User: The target is an Rrf2 family transcriptional regulator from the Bacteroidota/Chlorobiota group, and the binder is a 71-residue minibinder.

Target: MIKLSKKIEYGILALQYIAIHSDKIISAKEISEQMGIPYEFLSKTLQQLMKKGLIQSQQGIKGGYVLSKKPSDLTVKDIIIALEGKASFLDCFVSSKGLVCDRSPNCTIKNPMERLQSKVMQVFGTTTIEEIAAN

Starting binder: MSEDREELLRLRSLFLAAVAEQFPRIGDDPDEFWDAAWRVFDILDDALDTGDVEAGRRAYREFVRRWVGRQ

How does the binder sit?

Advisor: Two helices meet the target's F41, surrounding it with binder residues F15, L16 and V19 from the first and W34, A37, W38 and F41 from the second. Further along, binder D45, D46 and D49 form salt bridges with target K3, and D45 also pairs with target K6. All structures and binding changes here are computed, not measured.

User: What do the binder mutations L16A and V19F do?

Advisor: The mutant is predicted to bind far worse, with no reliable pose. Binder L16 covers target P38 and F41, and V19 also meets that ring. Alanine may leave a gap, or phenylalanine may crowd the site.

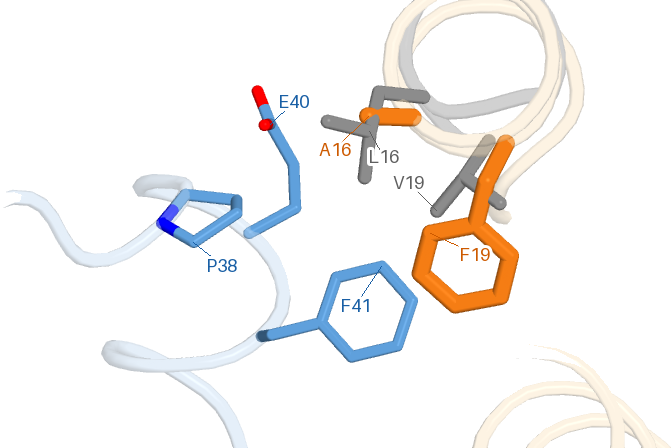
L16A and V19F near target P38, E40 and F41, with old side chains gray, new ones orange and target residues blue. Each close-up shows one of several predicted models, with close polar atoms joined by dashes; only those that persist from model to model count as bonds in the text.

User: And F15H with F41Y?

Advisor: This pair is predicted to be beneficial and becomes the parent sequence. Binder Y41 keeps the packing on target K6, Y10, P38 and F41 and adds a hydrogen bond to target Y10, while H15 only grazes target F41. The added bond may help, but neither mutation is isolated.

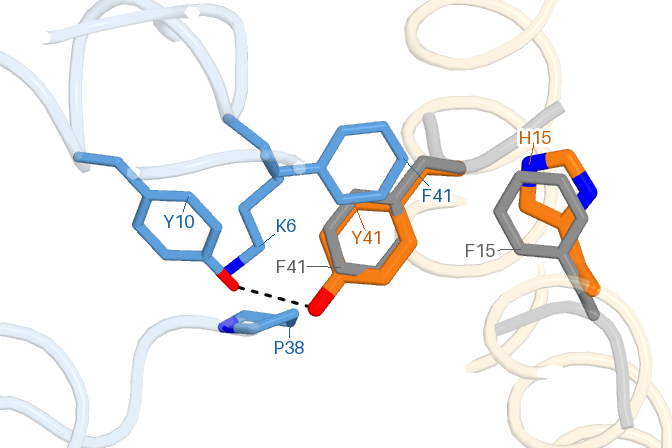
F41Y and F15H with target K6, Y10, P38 and F41.

User: What about Y41Q and D45Q?

Advisor: Binding is predicted to be worse. Binder Q41 still hydrogen-bonds to target Y10 but no longer packs against it or target P38. Uncharged Q45 gives up the salt bridges to target K3 and K6.

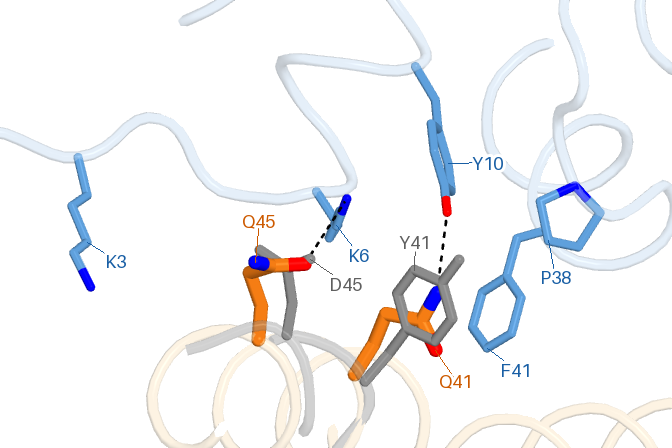
Y41Q and D45Q with target K3, K6, Y10, P38 and F41.

User: F23R with D42R?

Advisor: They are computed to be unfavorable. Binder F23 rests on target E40, which R23 fails to engage steadily despite its opposite charge. Binder D42 lies against target S5 and K6 and hydrogen-bonds to the K6 backbone. Arginine loses that bond and brings positive charge near lysines.

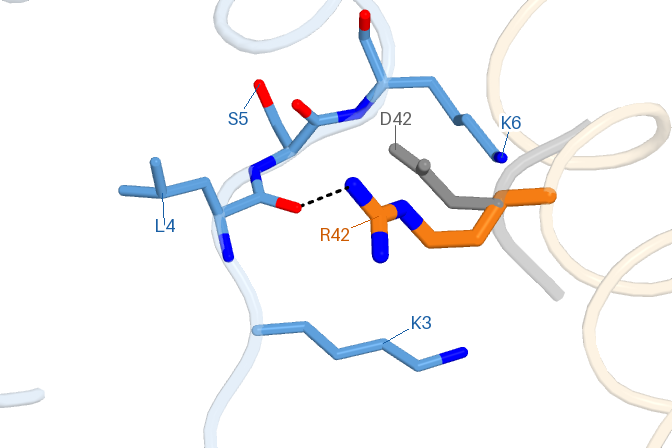
D42R beside target K3, S5 and K6.

User: How do W34H and D42S fare?

Advisor: They are predicted to be very damaging, leaving no dependable pose. Binder W34 spans target E40, F41 and K44, probably too much surface for histidine to cover, and serine may not reproduce the backbone bond of D42.

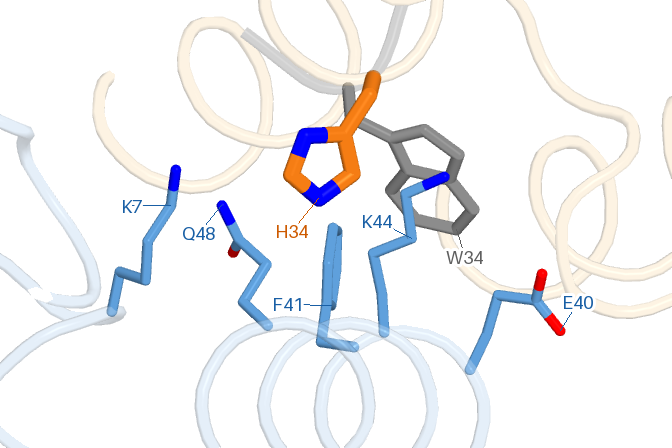
W34H with target E40, F41 and K44.

User: Suppose F23H is paired with Y41L.

Advisor: That mutant is predicted to bind much worse, and its placement is uncertain. Histidine alters the binder ring lying on target E40, and leucine cannot hydrogen-bond to target Y10. Which change matters is unclear.

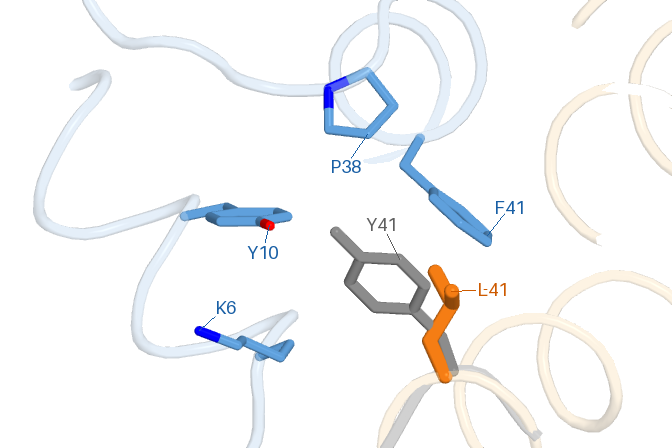
Y41L laid onto the parent's pose, near target K6, Y10, P38 and F41.

User: What happens with D35K and W38D?

Advisor: The pair is predicted to be strongly deleterious, and no convincing complex forms. Binder W38 packs against target K6, K7, Y10 and F41, a largely nonpolar contact that likely suits a small, charged aspartate poorly. Binder D35 only brushes target K7, but lysine there could be repelled.

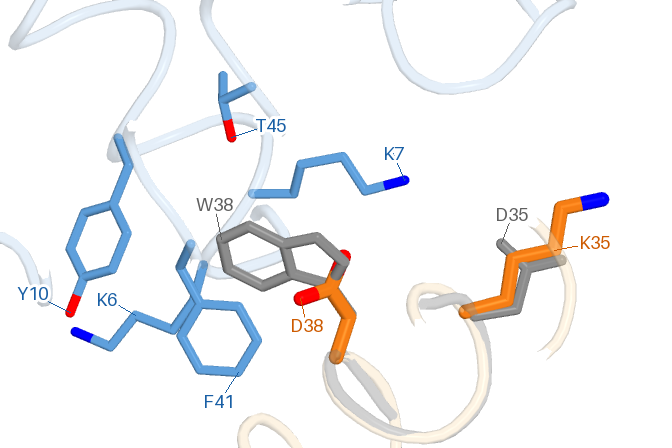
W38D and D35K laid onto the parent's pose, near target K6, K7, Y10 and F41.

User: And F23R with Y41V?

Advisor: This is predicted to be neutral, so the parent sequence stays. Binder R23 loses target E40, and V41 keeps only target K6 and F41. The contacts don't explain the tolerance, but neither binder ring seems indispensable, which casts suspicion on D42R in the earlier F23R mutant.

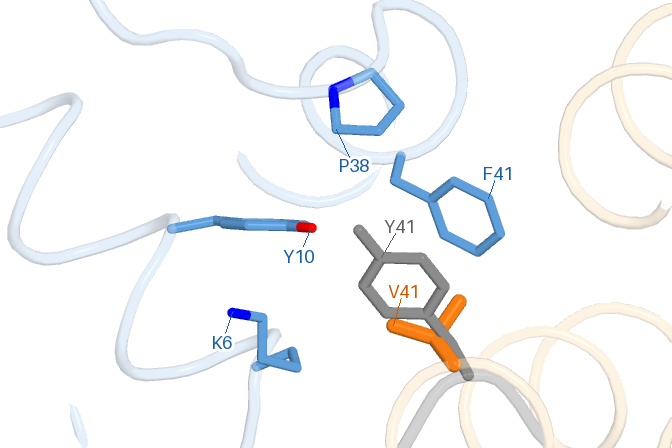
Y41V with target K6, Y10, P38 and F41.

User: F23Q with Y41L?

Advisor: Far worse binding is predicted, without a trustworthy pose. The binder rings that meet target E40 and Y10 are both gone, but that also holds for the tolerated arginine and valine pair, so lost contacts alone are no explanation.

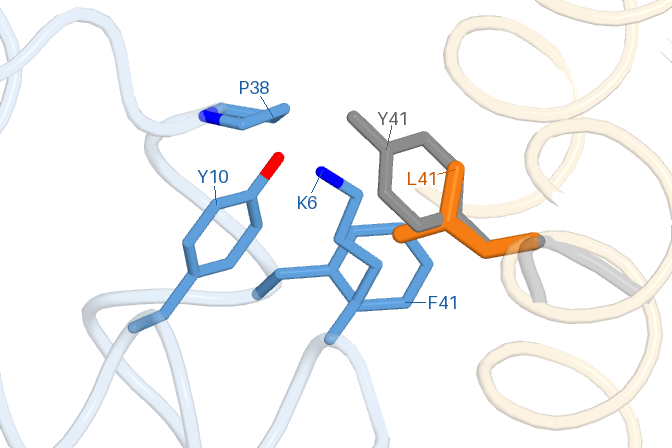
Y41L laid onto the parent's pose, beside target K6, Y10, P38 and F41.

User: What about W34R and D46I?

Advisor: They are computed to be highly unfavorable. Binder R34 keeps target K44 but loses target E40 and F41, and binder F23 also comes off target E40. Isoleucine at 46 cannot keep the salt bridge to target K3.

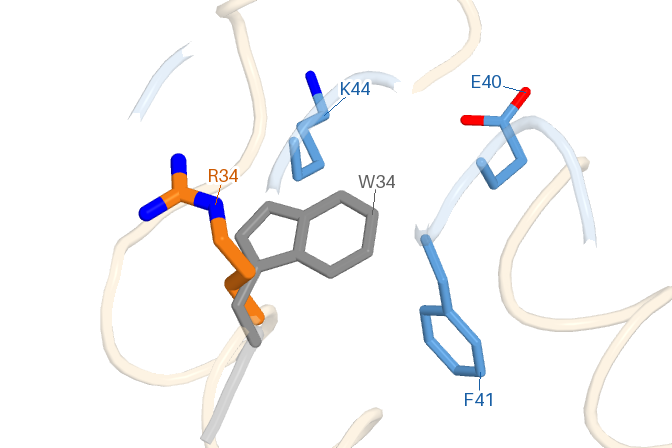
W34R with target E40, F41 and K44.

User: D28E and Y41K?

Advisor: The mutant is predicted to bind worse. In the binder's loop, E28 keeps a backbone hydrogen bond to target K44 and adds packing there. Binder K41 retains target Y10 and F41 but loses K6 and P38. Nearby, binder D42 loses its hold on target S5 and the K6 backbone, and D45 its bridge to target K3, perhaps because the added positive charge unsettles this lysine-rich patch.

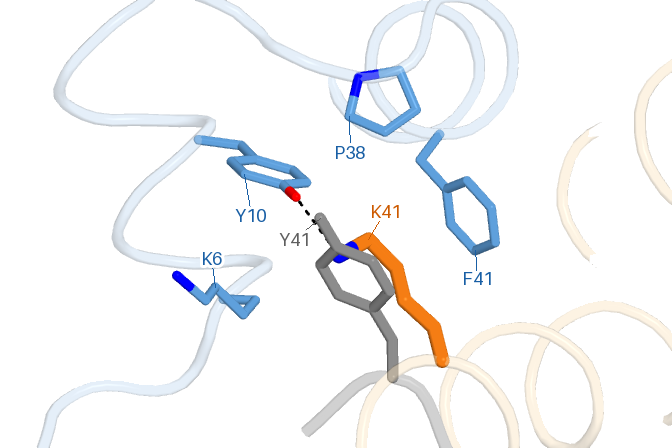
Y41K with target K6, Y10, P38 and F41.

User: How about W34D with A37V?

Advisor: A large loss of binding is predicted. Binder V37 touches target F41, as alanine does. Binder D34 gains a salt bridge to target K44 but sheds all the tryptophan's packing, suggesting that a charge pair cannot replace that broad surface.

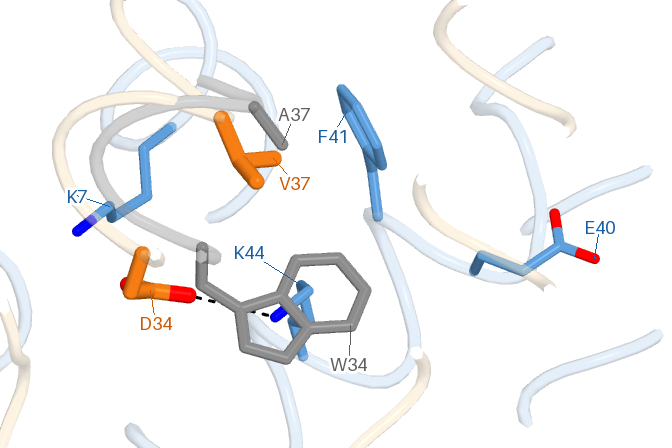
W34D and A37V with target E40, F41 and K44.

User: A20L and D45Y?

Advisor: Together they are predicted to be damaging. Binder L20 still meets target E40, but F23 no longer does, possibly displaced by its larger neighbor. Binder Y45 lies on target K6 without the salt bridges to target K3 and K6.

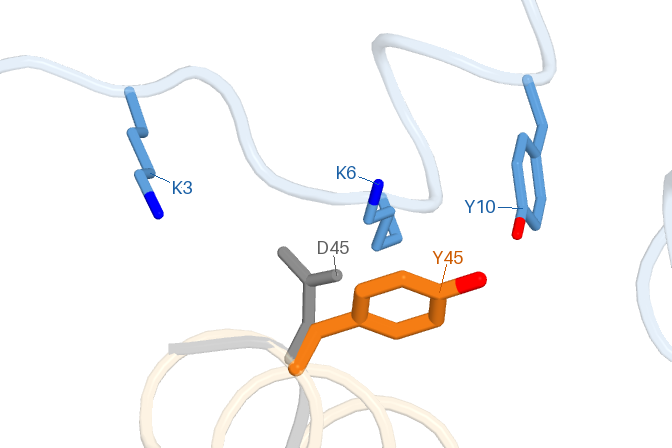
D45Y with target K3, K6 and Y10.

User: What if both D42V and D46V are made?

Advisor: Binding is predicted to be worse. Binder V42 loses the backbone bond and scarcely reaches target K6, while V46 lets go of target K3. This positively charged stretch of the target appears to prefer acidic partners.

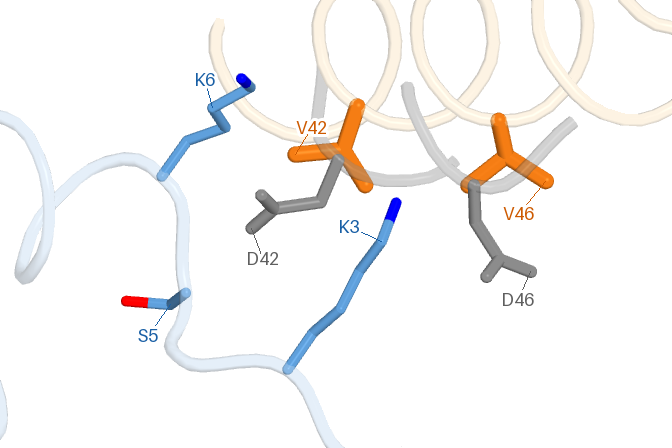
D42V and D46V with target K3, S5 and K6.

User: S13A with W38F?

Advisor: The pair is predicted to be advantageous and makes the new parent sequence. Binder F38 keeps target K6, K7 and F41 while trading Y10 for K44, and binder D28 gains packing on target Q47. The smaller ring may seat more easily, although A13, with no steady target contact, could help by stabilizing its helix.

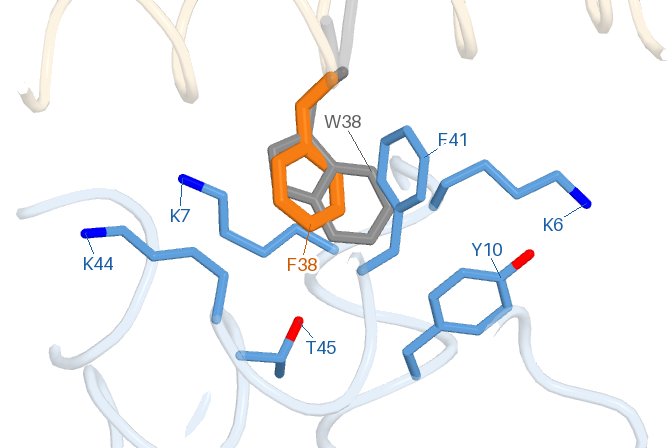
W38F with target K6, K7, Y10, F41 and K44.

User: And D31T with D35E?

Advisor: These are predicted to be severely deleterious, with no settled pose. Threonine removes the charge that pairs binder D31 with target K44. Glutamate at 35 keeps the charge near target K7, making D31T the likelier cause, though it is not isolated.

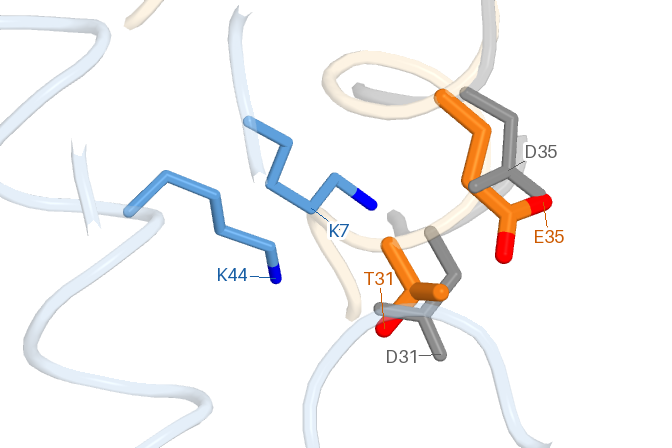
D31T and D35E laid onto the parent's pose, near target K7 and K44.

User: What do E6R and Y41L do?

Advisor: The mutant is predicted to bind better and becomes the parent sequence. Binder L41 packs on target K6, Y10 and F41 without tyrosine's hydrogen bond, and R6 makes no lasting target contact. Binder D35 gains a salt bridge to target K7, F38 shifts from target K44 to Y10, and D28 loses a hydrogen bond to target Q47. Unlike the earlier leucine mutants, this one keeps F23 and carries R6, A13 and F38, so context probably matters.

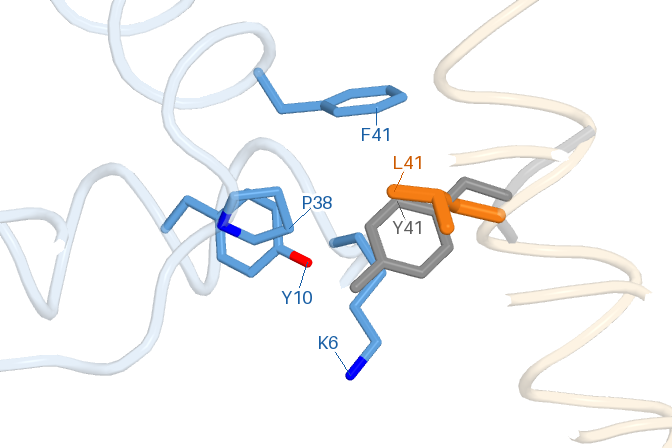
Y41L with target K6, Y10, P38 and F41.

User: Which design is best overall?

Advisor: That last mutant, which carries E6R, S13A, F15H, W38F and F41L and is predicted to bind far better than the start.

Final binder: MSEDRRELLRLRALHLAAVAEQFPRIGDDPDEFWDAAFRVLDILDDALDTGDVEAGRRAYREFVRRWVGRQ

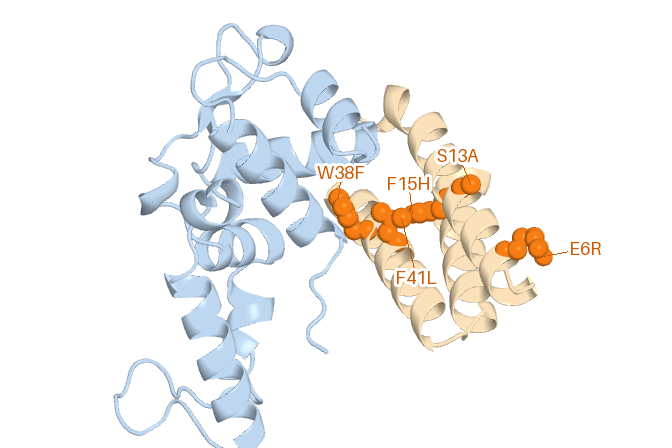
The final complex, with the target pale blue, the binder pale orange and side chains that differ from the start as orange spheres.

User: What does this target want from a binder?

Advisor: The predictions favor nonpolar side chains around target F41: binder L16, V19, A37, tryptophan at 34 and an aromatic at 38, phenylalanine in the best design. Binder 41 accepts tyrosine, valine or leucine depending on context, and its hydrogen bond to target Y10 looks optional. Binder A20 and F23 cover target E40.

Around this core, they favor aspartates facing the target's lysines: binder D31 for K44, D35 for K7, D42 for the K6 backbone, D45 for K3 and K6, and D49 for K3.

Since every mutation is paired with another, the cautions are inferences. The predictions argue against polar or charged residues at binder 34, aspartate at 38, glutamine or lysine at 41, shrinking 16 while enlarging 19, and removing the negative charge at 31, 42, 45 or 46.